# Fitting a minibinder to ParE, swap by swap

How do you cover a greasy patch of protein surface when charged side chains stand right beside it? That is the problem posed by our target, the plasmid stabilization protein ParE from Pseudomonadaceae. Its helices and a neighbouring strand mix aliphatic and aromatic groups, which favor burial, with arginines and lysines, which need water or a polar partner.

Here is the target: MKYRISAEARQDLADILVYSAQHFGSAARKRYQSLLVSSFNLIAAEPYGPVSLPRDELQEGLRSLYLAHAQRGIPSEQRVGQPRHVVFYRIAADDVIEIVRLLHDLMEPKEHLASPQ

And here is our starting minibinder, 83 residues long: QPLPPFDLNNHDELVAALFLVHLEHRNVRNAKEFKKASQEIKDRADEVSDLFAEAFDTGDMDTMRRTIKIGKKFIADAEKAMQ

Modelled complex:
Amino acid sequence: MKYRISAEARQDLADILVYSAQHFGSAARKRYQSLLVSSFNLIAAEPYGPVSLPRDELQEGLRSLYLAHAQRGIPSEQRVGQPRHVVFYRIAADDVIEIVRLLHDLMEPKEHLASPQ
Amino acid sequence: QPLPPFDLNNHDELVAALFLVHLEHRNVRNAKEFKKASQEIKDRADEVSDLFAEAFDTGDMDTMRRTIKIGKKFIADAEKAMQ
Repeated sequence: MKYRISAEARQDLADILVYSAQHFGSAARKRYQSLLVSSFNLIAAEPYGPVSLPRDELQEGLRSLYLAHAQRGIPSEQRVGQPRHVVFYRIAADDVIEIVRLLHDLMEPKEHLASPQ
Repeated sequence: QPLPPFDLNNHDELVAALFLVHLEHRNVRNAKEFKKASQEIKDRADEVSDLFAEAFDTGDMDTMRRTIKIGKKFIADAEKAMQ
């Protein structure tokens, strides 16, 4: 299944990578890049899979995936130590996945998710 | 407020911009329609993959800027051809 990344999610991704590089260095940022790729591949392959959670209480059709669940396919020496982000996504028309936001697990999602209008 | 377009003179922002184009490139390559793409599109996709590998491995900022431009051009051409 194809996916697209919302404007807000593109910014979330940039913020995660910039923060990681500034605070933990380029090696940590590269591990986070690999984790993000793994998570989007998992979402694209299994958008309704067992580690995907329905979040209809936030927005109808919204789903979430904790990045930690995408680490299982990564060699242990290349893993992020404690991944703290959650990917929020939905399946749009024509079987296209929209990556809506990437939020830190301490954030309240309702305060950070845009209203559909 | 969402940030404005990336500052391609800032190394960290340039890497983030490159990564986002890389994700779009992977998305094109993984689409079911790509299996039926012309050999020209498939060959260009492989060339772009090599450019991403060089850009991430070397960290060279001029290489990253060039790879962003070439990658965006390829994505647009491939998506149009695969409609």

Every structure and change in binding here is a model's prediction, and none has been measured.

At the start, the binder's first helix supplies most of the interface, including F19, L20, L23 and N27. Each trial makes one or more swaps in the best design so far, the incumbent, and is judged against it.

## Trial 1: N27F

We begin with N27F, in the first helix, and get a poorer predicted binder. The asparagine rests against target Y3 and hydrogen bonds to its backbone. Phenylalanine reaches both Y3 and I5 on the target but cannot make that bond. Elsewhere, binder L23 loses its backbone bond to Y3 and binder A31 leaves target K2, while binder R26 gains a hydrogen bond to target N41. Apparently the gains do not cover the losses.

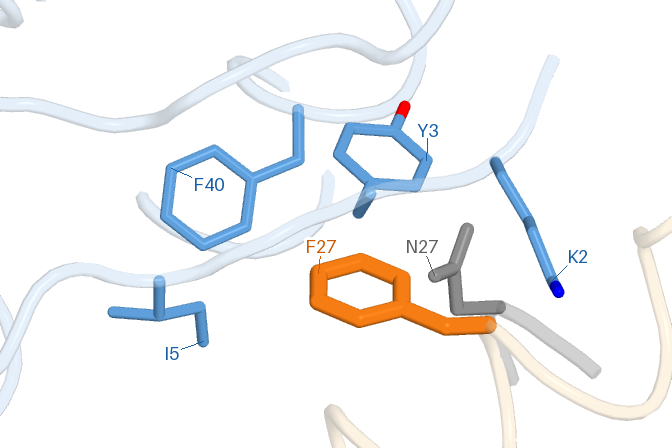
N27F near target K2, Y3, I5 and F40, with the old side chain gray, the new one orange and target residues blue. The close-ups each come from a single predicted structure, whose polar contacts are dashed; the description keeps to bonds found in a majority of the models.

## Trial 2: L23K

With L23K, a turn earlier, the design is far less likely to bind, by the model. Leucine lies against target I5 and F40, whereas the lysine variant cannot be placed reliably. Burying a charge among those hydrocarbons is the probable cost.

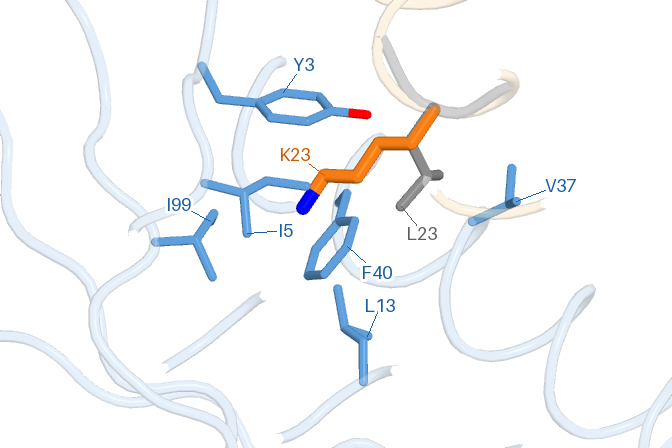
L23K laid onto the earlier design's pose, with target Y3, I5, L13, V37, F40 and I99.

## Trial 3: E33N

E33N, in the second helix, leaves predicted binding about the same. The glutamate only grazes target K2, and asparagine finds no lasting partner, so little seems to be at stake. Binder L23's backbone bond and A31's contact also drop out, at no evident cost. We keep the incumbent.

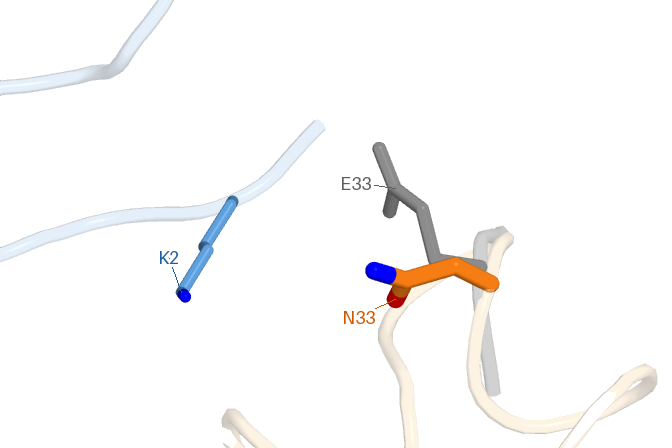
E33N beside target K2.

## Trial 4: L23I and R26F

Together, L23I and R26F are expected to give a weaker binder. Isoleucine preserves leucine's contacts with target Y3, I5 and F40. One turn along, the arginine had leaned on target V37, while phenylalanine meets target N41 instead, and binder A31 loses target K2. Either the altered branching or the missing arginine could be responsible, and we cannot separate them.

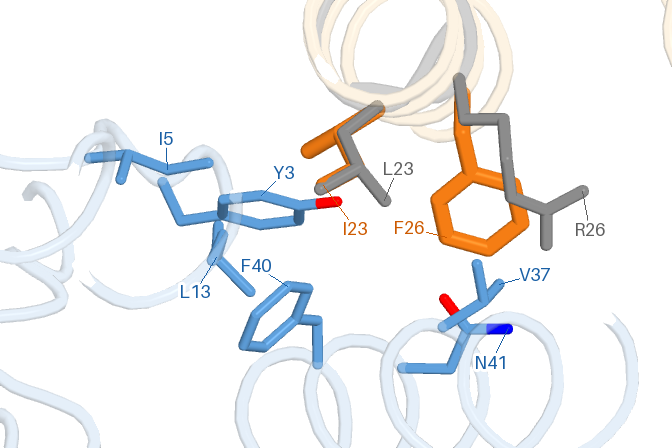
L23I and R26F with target Y3, I5, L13, V37, F40 and N41.

## Trial 5: P2I

P2I, in the binder's opening loop, makes no real difference to predicted binding. Neither proline nor isoleucine holds a contact with ParE, which probably explains it. Binder A31 again slips away from target K2, and the swap is set aside.

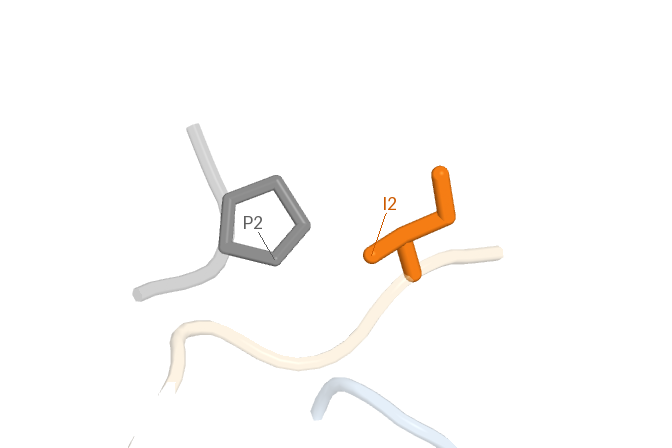
P2I, with the old binder laid onto the new pose and no target residue close enough to draw.

## Trial 6: N27L

N27L yields a much poorer predicted binder. Leucine is roughly the size of asparagine, but it lacks the amide that bonds to the backbone of target Y3, and no convincing complex emerges. Size alone does not appear to satisfy this position.

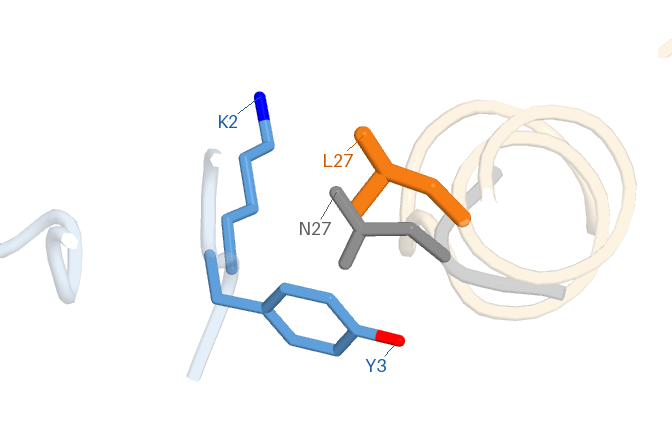
N27L beside target K2 and Y3.

## Trial 7: N27V and F56Y

Now we pair N27V with F56Y, and the model finds binding less likely. Valine cannot offer asparagine's hydrogen bond to target Y3. In the third helix, tyrosine adds a hydroxyl to a ring that had rested on target Q33. The variant's placement is too uncertain to tell us what either new side chain touches.

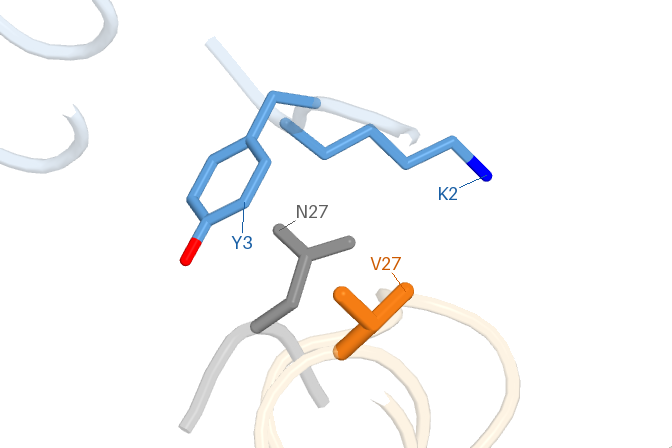
The N27V swap of this pair, with target K2 and Y3.

## Trial 8: L23D

After L23D, we expect a far weaker binder. Leucine's packing against target I5 and F40 gives way to no dependable arrangement at all. Aspartate is short and costly to strip of water, and with lysine's result in mind, we can infer that this patch suits neither charge.

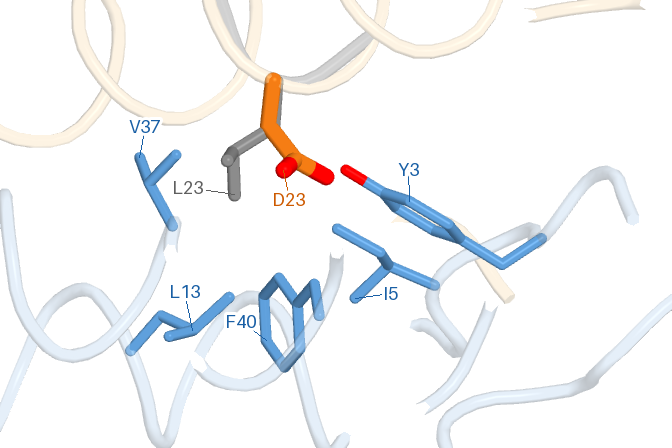
L23D laid onto the earlier design's pose, with target Y3, I5, L13, V37 and F40.

## Trial 9: H11Y

H11Y, early in the first helix, is about as likely to bind as the incumbent, by the model. Histidine and tyrosine both merely brush target R29, so the larger ring seems to add nothing. Binder L23's backbone bond to target Y3 disappears without a clear penalty. The incumbent stays.

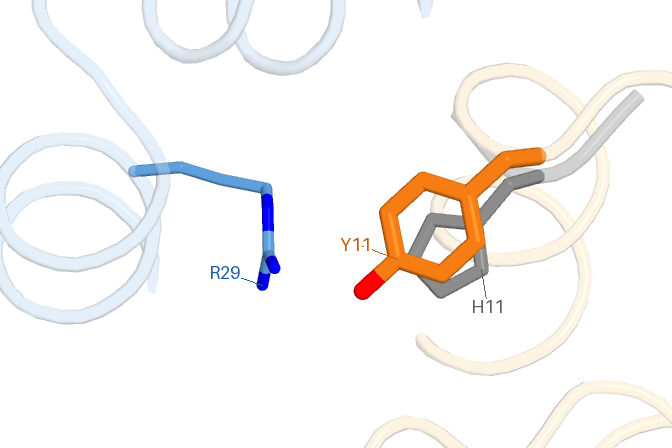
H11Y beside target R29.

## Trial 10: N27V

On its own, N27V is a far poorer predicted binder. The side-chain bond to target Y3 is no longer possible, valine is generally uncomfortable in a helix, and the complex is left unresolved. The drop was smaller with F56Y present, so that tyrosine may soften the damage, though we have no contacts to show how.

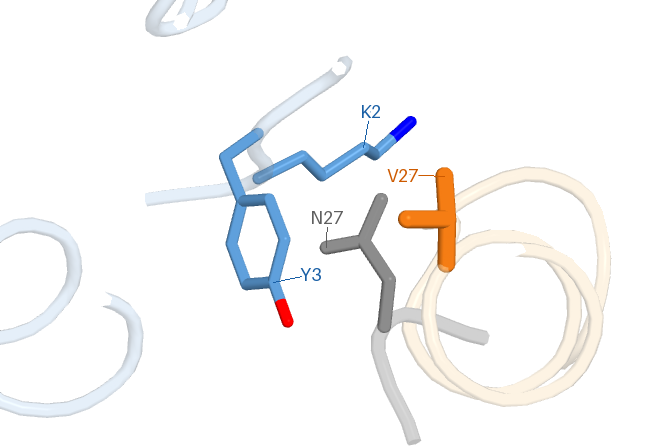
N27V alone, with target K2 and Y3.

## Trial 11: L23V

The model makes binding much less likely with L23V. Valine is still hydrophobic, yet the variant has no trustworthy docking. Being shorter and branched close to the backbone, it may fail to reach target I5 and F40 as leucine and isoleucine do.

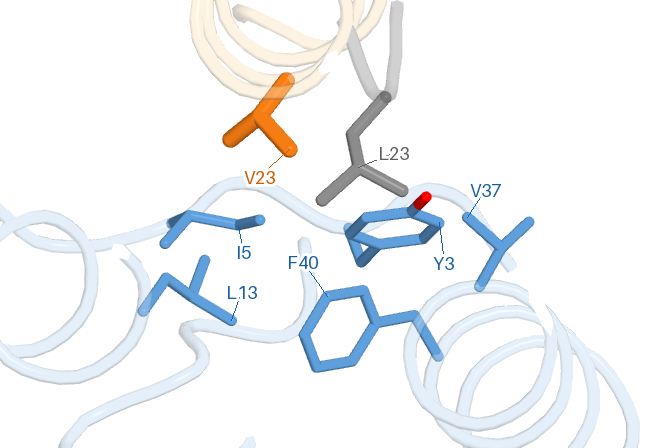
L23V with target Y3, I5, L13, V37 and F40.

## Trial 12: F19Y

F19Y, midway along the first helix, is expected to be a much weaker binder. The phenylalanine nestles among target L17, Q33, L36 and V37, and with tyrosine the model cannot settle on a complex. Presumably this largely nonpolar pocket lacks either room or a partner for the hydroxyl.

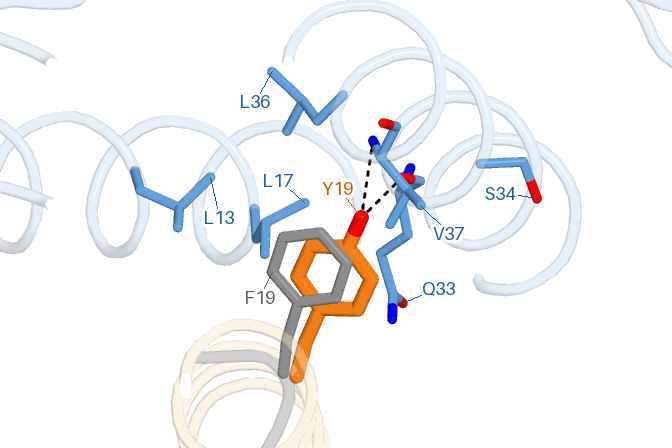
F19Y with target L13, L17, Q33, S34, L36 and V37.

## Trial 13: F6L

F6L, in the opening loop, gives a far better predicted binder. Leucine sits against target A14, just as phenylalanine did, and binder A31 loses target K2. The smaller, flexible side chain may fit the target helix more easily, but the contacts do not explain so large a gain. This variant becomes the incumbent.

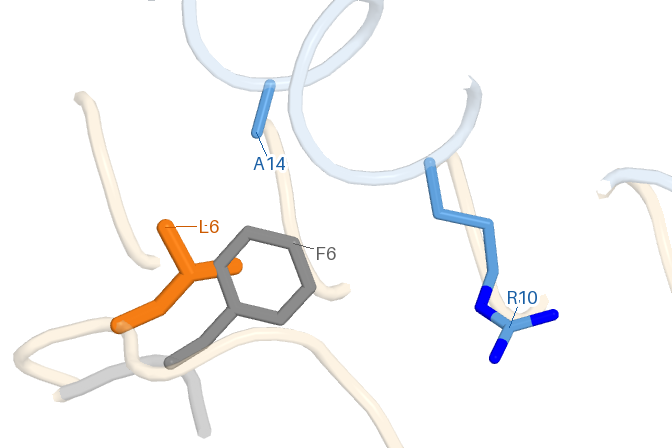
F6L beside target R10 and A14.

## Trial 14: N27W and G59E

Adding N27W and G59E makes the design more likely to bind, by the model. Tryptophan gives up asparagine's hydrogen bond but spreads across target Y3, I5 and F40, while binder L23 loses I5. In a binder loop, glutamate replaces a glycine that had no regular partner and forms salt bridges with target R29 and K30.

Both changes make chemical sense, with a broad ring on hydrophobic surface and an acid beside basic residues. Since they arrive together, neither gets sole credit. We carry both forward with F6L.

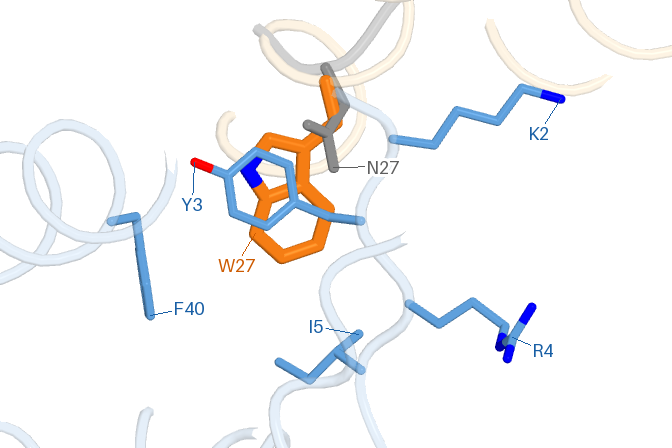
N27W with target K2, Y3, R4, I5 and F40.

## Trial 15: E24D and N30L

With E24D and N30L, both in the first helix, predicted binding is essentially level. Binder E24 paired with target R10 in the starting design but has no stable contact in the incumbent, and aspartate restores that salt bridge. Binder N30 only skims target M1, whereas L30 bonds to it backbone to backbone. Binder L23 also regains target I5, and binder R26 meets target V37. These added contacts bring no net advantage, so neither swap is kept.

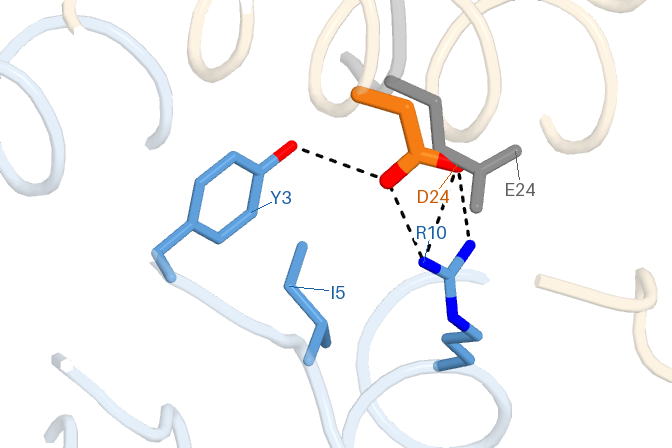
E24D with target Y3, I5 and R10.

## Trial 16: N30L

Taken alone, N30L leaves us expecting a far weaker binder. The faint contact with target M1 vanishes, the binder shifts, and its W27 comes away from target I5 and F40. Comparison with the previous trial suggests that E24D offsets a harmful swap, perhaps by anchoring the helix to target R10.

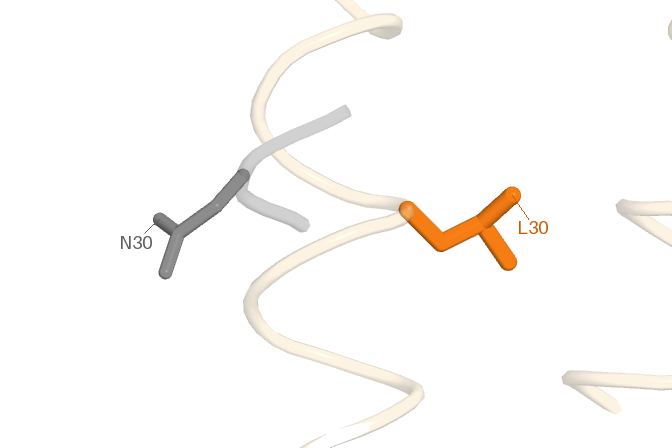
N30L, with the old binder laid onto the new pose and no target residue near enough to draw.

## Trial 17: E59W

E59W produces a much poorer predicted binder. Tryptophan cannot reproduce the glutamate's salt bridges to target R29 and K30, and the variant finds no reliable seat. Lost charge pairing is a likely cause, but bulk may matter too, since the earlier designs dock with an uncharged glycine here.

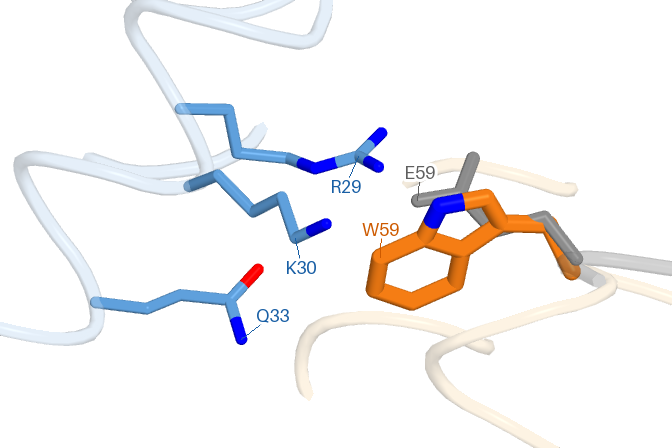
E59W with target R29, K30 and Q33.

## Trial 18: F19H

By the model, F19H is far less likely to bind. A smaller, more polar ring replaces the one lodged among target L17, Q33, L36 and V37, and the binding geometry becomes uncertain. Together with F19Y, this suggests that the pocket wants its ring nonpolar.

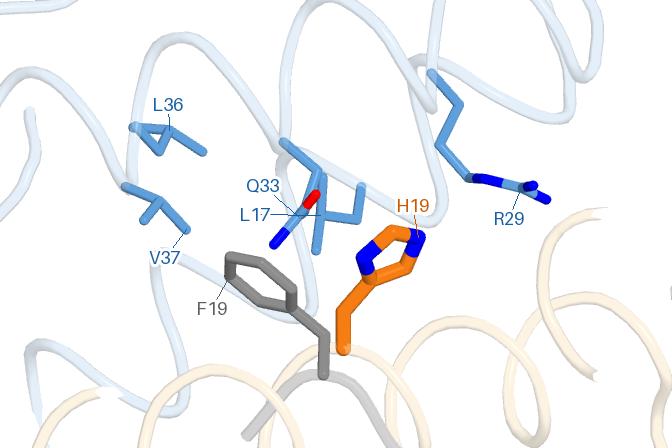
F19H with target L17, R29, Q33, L36 and V37.

## The design with F6L, N27W and G59E

The best design overall is the incumbent from trial 14, a far better predicted binder than the start, with a confidently modelled interface.

Its sequence is: QPLPPLDLNNHDELVAALFLVHLEHRWVRNAKEFKKASQEIKDRADEVSDLFAEAFDTEDMDTMRRTIKIGKKFIADAEKAMQ

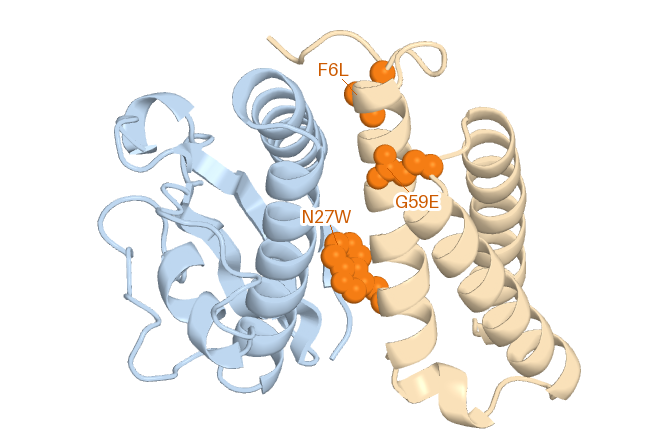
The whole final complex, with the target pale blue, the binder pale orange and the side chains changed by F6L, N27W and G59E as orange spheres.

So what does ParE want from a binder? The predictions favor a hydrophobic stripe along the first helix: F19 in the pocket around target L17 and L36, L20 against target R10 and L13, and L23 reaching target F40. In the opening loop, they prefer leucine to phenylalanine at binder position 6, against target A14. They also favor the combination of a broad tryptophan at binder position 27, covering target Y3, I5 and F40, with a glutamate at 59, facing target R29 and K30.

On the binder, the predictions argue against polar rings at 19, a charge or a short valine at 23, and tryptophan at 59. They disfavor trading the hydrogen-bonding asparagine at 27 for leucine, valine or phenylalanine, and making N30L on its own. The modelled answer to our opening problem is to match the greasy patch with nonpolar side chains of suitable shape, and to meet its basic rim with acids.